Biochemist: The site offers a greasy helix face bordered by positive charges and polar loops. How does a small protein cover the hydrophobic part while accommodating the rest? The target is an HNH nuclease domain-containing protein from Flammeovirga, and the binder is a 63-residue minibinder.

The target sequence is: MNKQQQDIAWNKLKPLGKKDPFLWRQDQCGAAIYRYSYGKTTAFGWEVDHIYPKGLQGNITKKAVNGINNSYNLIAMHWKNNKSKSINYPSFNSAVTYDSKKRANVNSNKNFTVNILVQVILRLIFGI

The starting binder is: MSKFHPNIDANKEFSPKTNAEPERILAEFKKANAKAEKAGASDEEIEELMEKYINKLLKAAGY

Backbone model:
Amino acid sequence: MNKQQQDIAWNKLKPLGKKDPFLWRQDQCGAAIYRYSYGKTTAFGWEVDHIYPKGLQGNITKKAVNGINNSYNLIAMHWKNNKSKSINYPSFNSAVTYDSKKRANVNSNKNFTVNILVQVILRLIFGI
Amino acid sequence: MSKFHPNIDANKEFSPKTNAEPERILAEFKKANAKAEKAGASDEEIEELMEKYINKLLKAAGY
């Protein structure tokens, strides 16, 4: 993912508590991610997630700007949570979440569902 | 213009009470899009139509 796509994906997330939102965010599962750990498989490493999974792109019936990489389909996610999500849509299980007492990501296994507004937007642009 | 997307809070839970309105907006989009494609609309015109209905969805969700 290029820098513009990384910025779009990062900026969709809430800050990690009161920390600098340029440097720290929380993914949908609550995991802490660090801006400069993009593409790294480290404690705060993250990726640009395809909300509607790339592995399911065969279900897409509408041409969208940038295809599967359409900006509405991009969000930052901790690499372990992204791996746990796999091709599951619209619900998936977490792998890690942030523990503020330990100041670290810890193992987690909770179910999360893509926001309904995002789901409807993706149905509109992808024809799914 | 069509490249700028609002920052939708992915962590925000969405009320089930609003599900009927998004479905109606999506159905209206599908009709308008089919008509536009039949009339030979350009990719840019279709993109503008998508943005129009996405903005309706955002308004319905309180953005």

Structural biologist: It approaches with two helices and a long N-terminal loop. Every structure and binding outcome here is a model's prediction rather than a measurement. Each variant is compared with the template, the best design up to that point.

Biochemist: Take I8L. The binder's I8, in that loop, rests against target Y72 and L117.

Structural biologist: The ranking is about level, so the template stays. Leucine meets target V118 instead, apparently trading one hydrophobic contact for another.

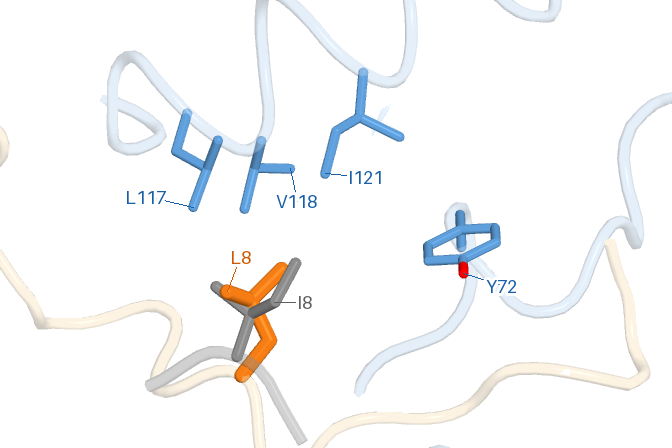
I8L near target Y72, L117 and V118, with the old side chain gray, the new one orange and target residues blue. Here and below, any dashes link polar atoms that lie close in one sampled model; only those that persist from model to model count as bonds in the text.

Biochemist: What about L57F? This leucine on the second helix lies against target V120 and I121.

Structural biologist: That is a large predicted loss. Phenylalanine keeps both partners and adds target L117, but contacts shift elsewhere: binder M50 loses target I125, and binder K30 comes near the like-charged target R123. The ring probably disturbs how the helices sit.

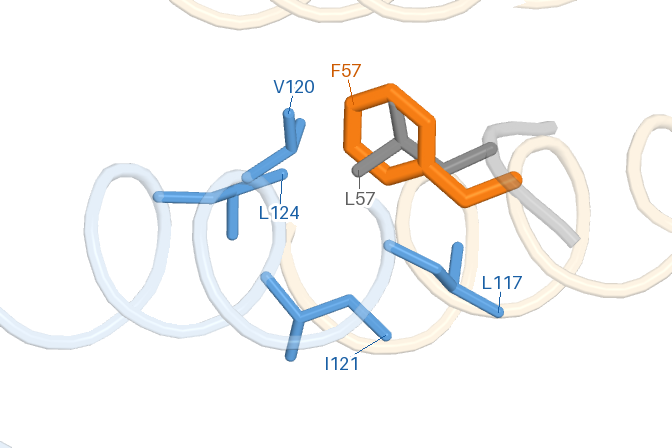
L57F with target L117, V120, I121 and L124.

Biochemist: And D43Y with Y63I? D43, on the second helix, grazes target K63, while the terminal Y63 leans on target L117.

Structural biologist: The pair ranks far lower. The new tyrosine lies against target K63, but isoleucine hardly reaches L117. Losing aromatic cover there could matter, as could removing an acid beside a lysine.

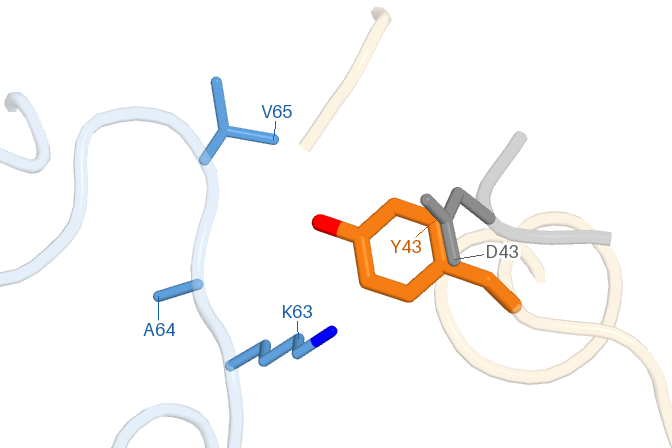
D43Y with target K63, A64 and V65.

Biochemist: In the loop, how do H5L and A10D fare? H5 brushes target S71, and A10 contacts target I75.

Structural biologist: There is no clear predicted change. Leucine settles against target K12 and Y72, and aspartate against target Q28. The loop seems able to find alternative partners.

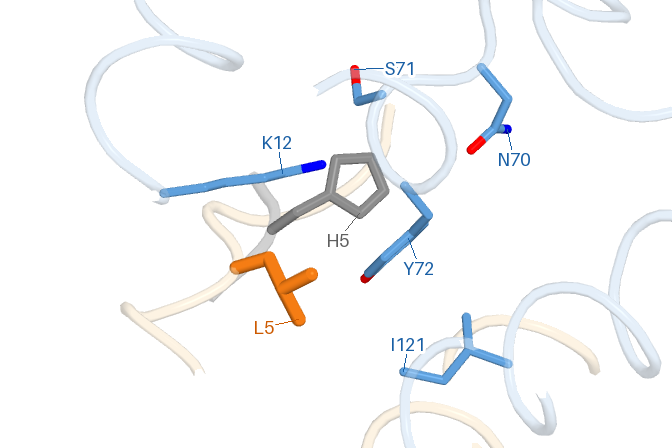
H5L with target K12, S71 and Y72.

Biochemist: Consider D9N with K30E. Loop residue D9 only skims target K12, and K30, on the first helix, has no consistent partner.

Structural biologist: This variant ranks higher and becomes the template. E30 forms a salt bridge with target K62, taking over from binder E37, while N9 lightly touches target K12 and K14. Binder L26 also picks up target V120. An acid plausibly suits this positive border better than lysine, though neither substitution is tested alone.

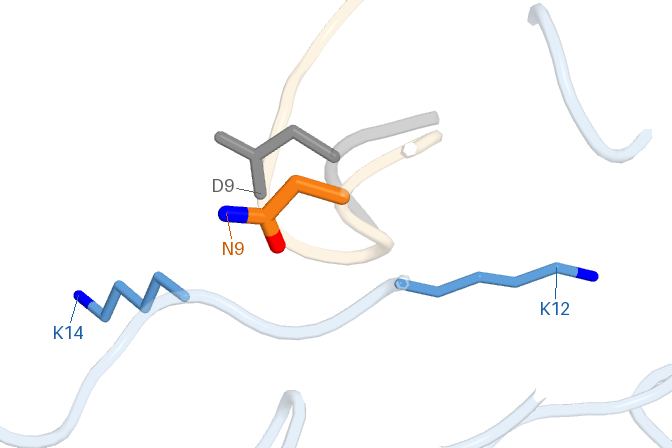
D9N with target K12 and K14.

Biochemist: What of E13L, N33D and M50E? Loop residue E13 grazes target N115 and I116, and N33 on the first helix grazes K62. M50, on the second, contacts target K62, L124 and I125.

Structural biologist: Together they are inferior by the score. D33 bridges to target K62 and L13 finds no lasting partner, while E50 retains only target L124. Putting a charge against hydrophobic side chains may cost more than the new salt bridge returns.

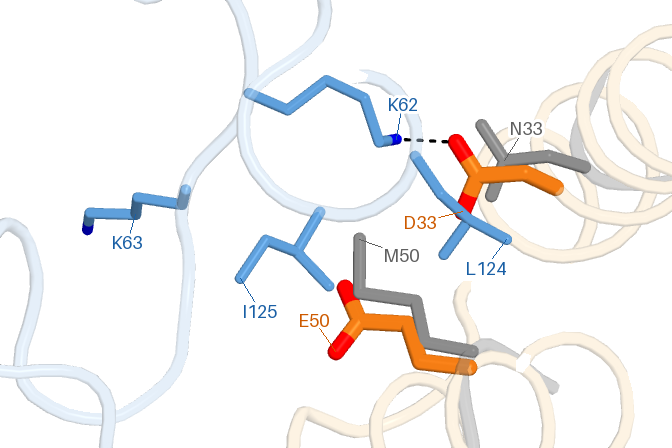
M50E and N33D with target K62, L124 and I125.

Biochemist: Suppose I8L is paired with N19T. In this template, binder I8 loosely touches target K12, Y72, N115 and V118, and N19 on the first helix has no regular contact.

Structural biologist: The variant ranks about the same. L8 skims target K12 and L117, and T19 remains unengaged. Neither position seems to contribute much here.

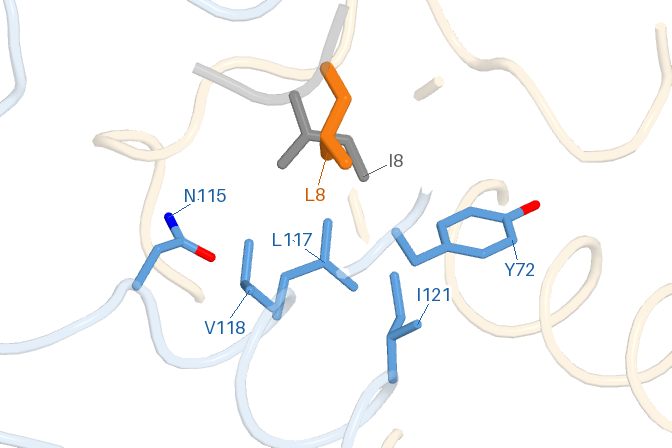
I8L with target Y72, N115, L117 and V118.

Biochemist: And A10S with L57F? A10 now brushes target K12, and L57 still sits against target V120 and I121.

Structural biologist: The predicted loss is large. S10 makes a backbone hydrogen bond to target N115. F57 contacts target V120 and L124 but leaves I121, and binder L26 loses V120. Since L57F does so poorly alone, it is the likely cause.

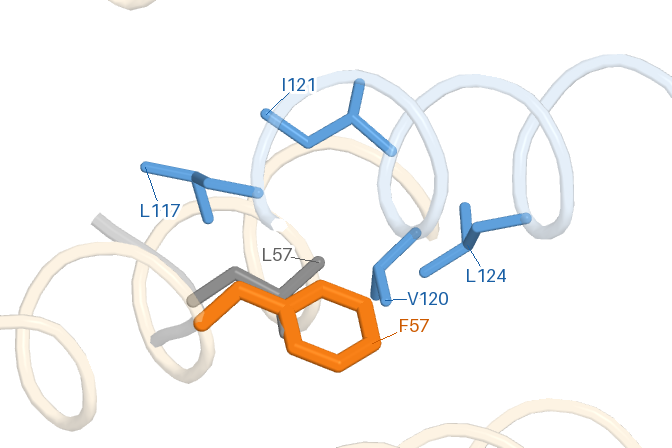
L57F with target L117, V120, I121 and L124.

Biochemist: Take L26D, E51F and L58P. L26, on the first helix, covers target V120 and L124. On the second, E51 lies against target Y72 and hydrogen-bonds to it, and L58 contacts target L117.

Structural biologist: This ranks far lower, and the binder cannot be placed reliably. Each substitution is suspect: aspartate puts charge on a greasy surface, phenylalanine cannot make that hydrogen bond, and proline tends to break helices.

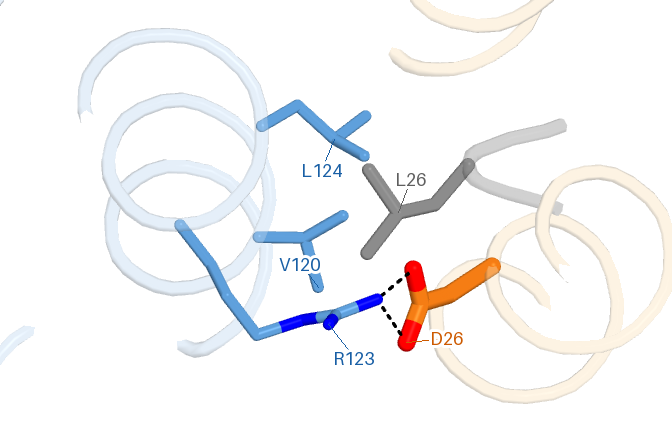
L26D with target V120, R123 and L124.

Biochemist: What does N9R do, given N9's faint contact with target K12 and K14?

Structural biologist: It leaves the ranking essentially unchanged. Arginine lies along target K14 and makes a backbone hydrogen bond to N115, while binder N7 loses target K12. Those changes may cancel.

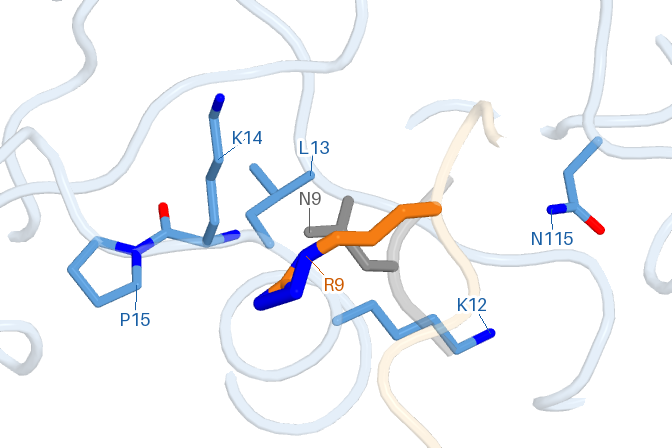
N9R with target K12, K14 and N115.

Biochemist: How about E23M, E51D and L57F? E23, on the first helix, forms a salt bridge with target R123. E51 bonds to target Y72, and L57 meets V120 and I121.

Structural biologist: The variant is far inferior by the score, and its placement is too uncertain to read contacts. Methionine cannot form the salt bridge and aspartate has less reach, but L57F might account for much of the drop.

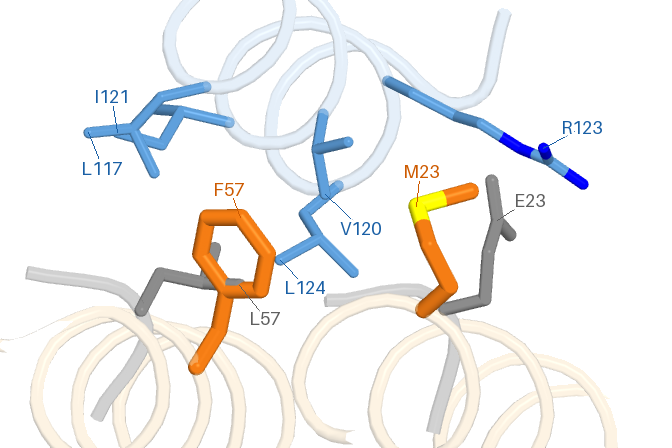
L57F and E23M with target V120, I121 and R123.

Biochemist: Consider I54A with L57D. I54, a helical turn from L57, touches target Y72, I121 and L124, next to the leucine's V120 and I121.

Structural biologist: That brings a large predicted loss, with no dependable binding arrangement. Shrinking one side chain and charging the other probably strips the hydrophobic center from the interface.

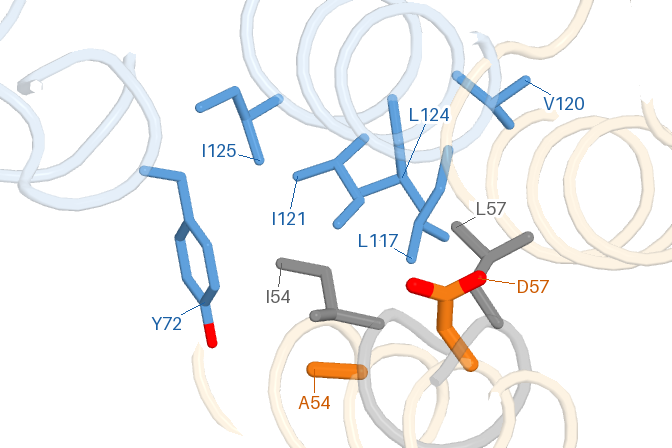
I54A and L57D laid onto the earlier design's pose, with target Y72, V120, I121 and L124.

Biochemist: And E23K, L58F and Y63I? E23 pairs with target R123, while L58 and Y63 both contact target L117.

Structural biologist: They rank lower. F58 spreads over target Y72, L117 and I121, but K23 gives up the salt bridge and I63 scarcely reaches L117. Those losses may outweigh the ring's added contacts. Both variants carrying Y63I fall, though always with other substitutions.

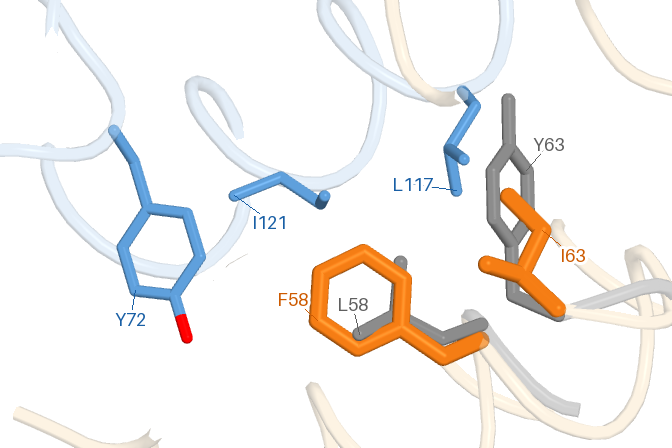
L58F and Y63I with target Y72, L117 and I121.

Biochemist: What happens with L26Y and L57A? Both leucines touch target V120, with L26 also reaching L124 and L57 reaching I121.

Structural biologist: The variant ranks far lower. Y26 lies against target R123 and L124, and A57 merely grazes L117, so neither covers V120. With larger, smaller and charged replacements all appearing in poor variants, position 57 seems to need leucine's size and shape.

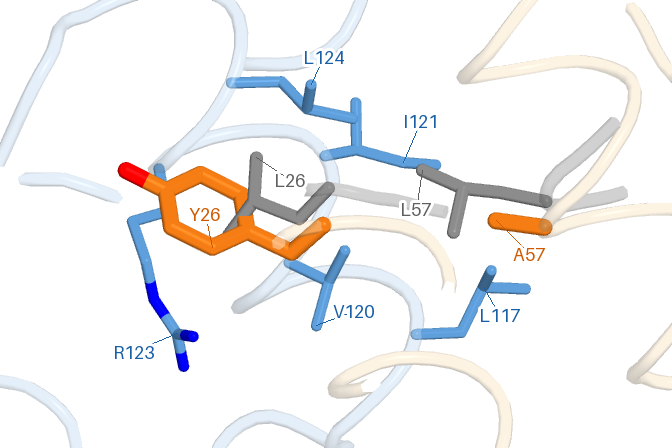
L26Y and L57A with target V120, I121, R123 and L124.

Biochemist: Take P22L. This proline, early in the first helix, contacts target V120.

Structural biologist: It gives a predicted gain, and the new template keeps it. Leucine holds V120 and also reaches target L117. The longer side chain probably extends the hydrophobic cover, and here a single substitution earns the credit.

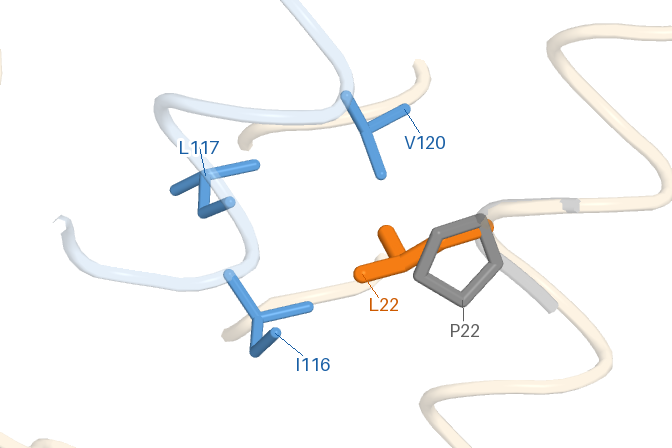
P22L with target I116, L117 and V120.

Biochemist: What about K12H and E47K? The binder's K12, in the loop, brushes target N115, and E47 on the second helix rests against target V65.

Structural biologist: The ranking hardly moves. Both new residues keep the same partners. Contact with valine presumably uses the carbon stretch common to glutamate and lysine, so the charge matters little.

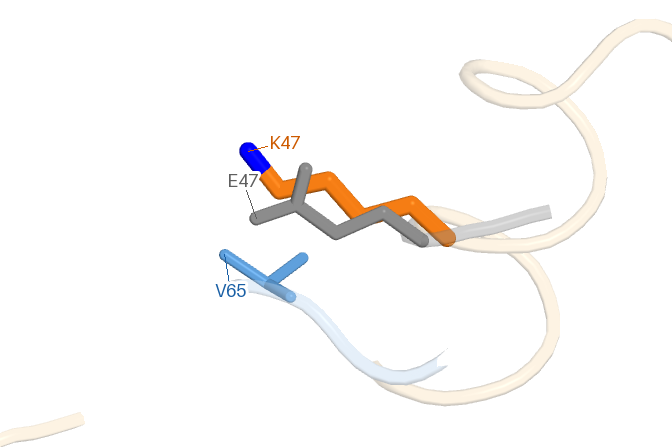
E47K with target V65.

Biochemist: And F4Y, K12R and F29L? Binder F4, in the loop, makes a backbone hydrogen bond to target Y72, and binder K12 skims target N115. F29, on the first helix, lies against target L124.

Structural biologist: Conservative as they look, they are far inferior by the score, and no trustworthy complex emerges. F29L may weaken packing at L124 or between the binder's helices, but there are no contacts to settle the cause.

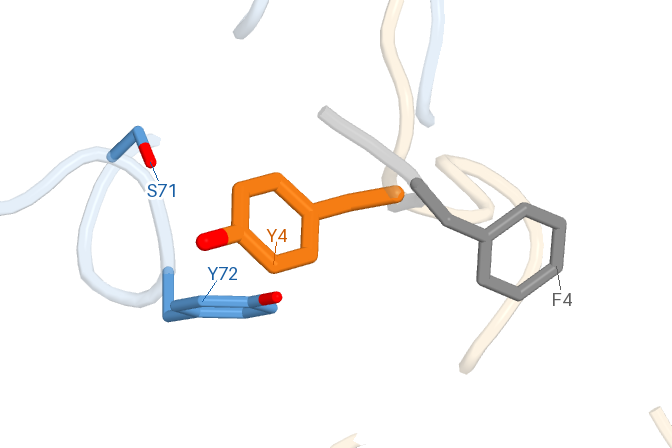
F4Y laid onto the earlier design's pose, with target S71 and Y72.

Biochemist: How does M50F fare, where methionine touches target K62, L124 and I125?

Structural biologist: It is a predicted loss. Phenylalanine keeps all three and adds target A64, while binder H5 loses target I8. Those contacts don't readily explain the drop. Since the glutamate variant also falls, this spot may prefer a side chain that is both flexible and nonpolar.

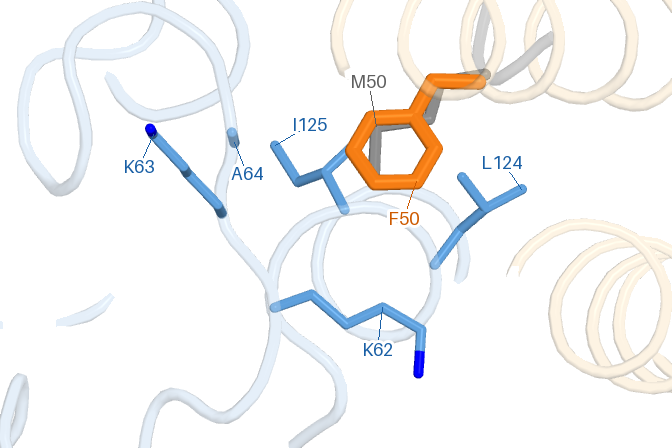
M50F with target K62, A64, L124 and I125.

Biochemist: Consider N7V, I8L and A10L in the loop. Binder N7 grazes target K12, L13 and K14, binder I8 contacts target V118, and A10 meets target Q28.

Structural biologist: The variant ranks higher and becomes the template. V7 lies against target K14, and L8 makes a backbone-to-backbone hydrogen bond with target K12. L10 makes another with target N115 and nestles among Q28, I75 and V118. Binder N11 gains target Q28 and F112, although binder F4 loses its bond to Y72 and L22 leaves V120. The loop appears better anchored. I8L makes little difference earlier, which points toward the other substitutions or the combination.

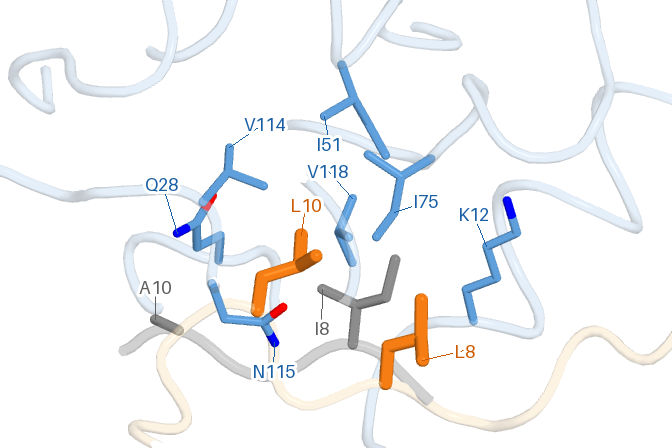
A10L and I8L with target K12, Q28, I75, N115 and V118.

Biochemist: Which design is best overall?

Structural biologist: That one, carrying N7V, I8L, D9N, A10L, P22L and K30E. It ranks far higher than the start, and its interface is predicted with confidence.

Its sequence is: MSKFHPVLNLNKEFSPKTNAELERILAEFEKANAKAEKAGASDEEIEELMEKYINKLLKAAGY

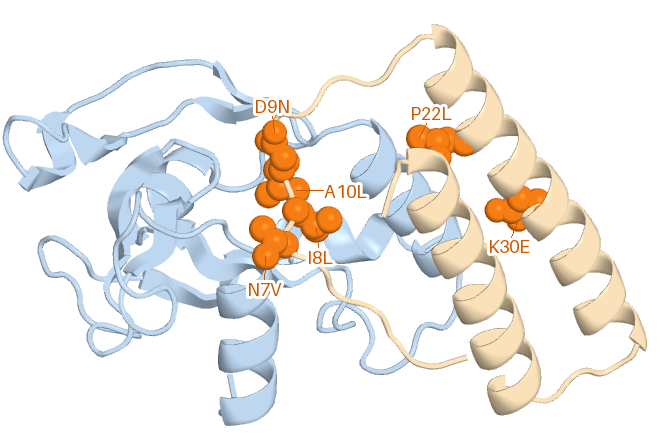
The whole final complex, with the target pale blue, the binder pale orange and side chains that differ from the start as orange spheres.

Biochemist: So what does this target want from a binder?

Structural biologist: The predictions favor closely fitted hydrophobic cover over target L117, V120, I121, L124 and I125. Binder L26, F29, M50, I54 and L57 supply the center, with L22, A61 and Y63 around target L117. The evidence is clearest for leucine at 22 and 57 and methionine at 50, where single substitutions isolate the effect.

Around that patch, they favor acids facing the target's positive residues: binder E23 with R123, E30 with K62 and D43 with K63. Binder E51 adds a hydrogen bond to target Y72. The binder's loop tolerates more variety, and does best with nonpolar residues at 7, 8 and 10 and backbone bonds to target K12 and N115. These preferences come from combined substitutions or modelled contacts, so they are less certain.

The predictions argue against phenylalanine at binder positions 50 and 57, even where it adds contacts. Less directly, they warn against charging or shrinking the central hydrophobic residues, putting proline within the second helix, and giving up the acid at 23 or the tyrosine at 63.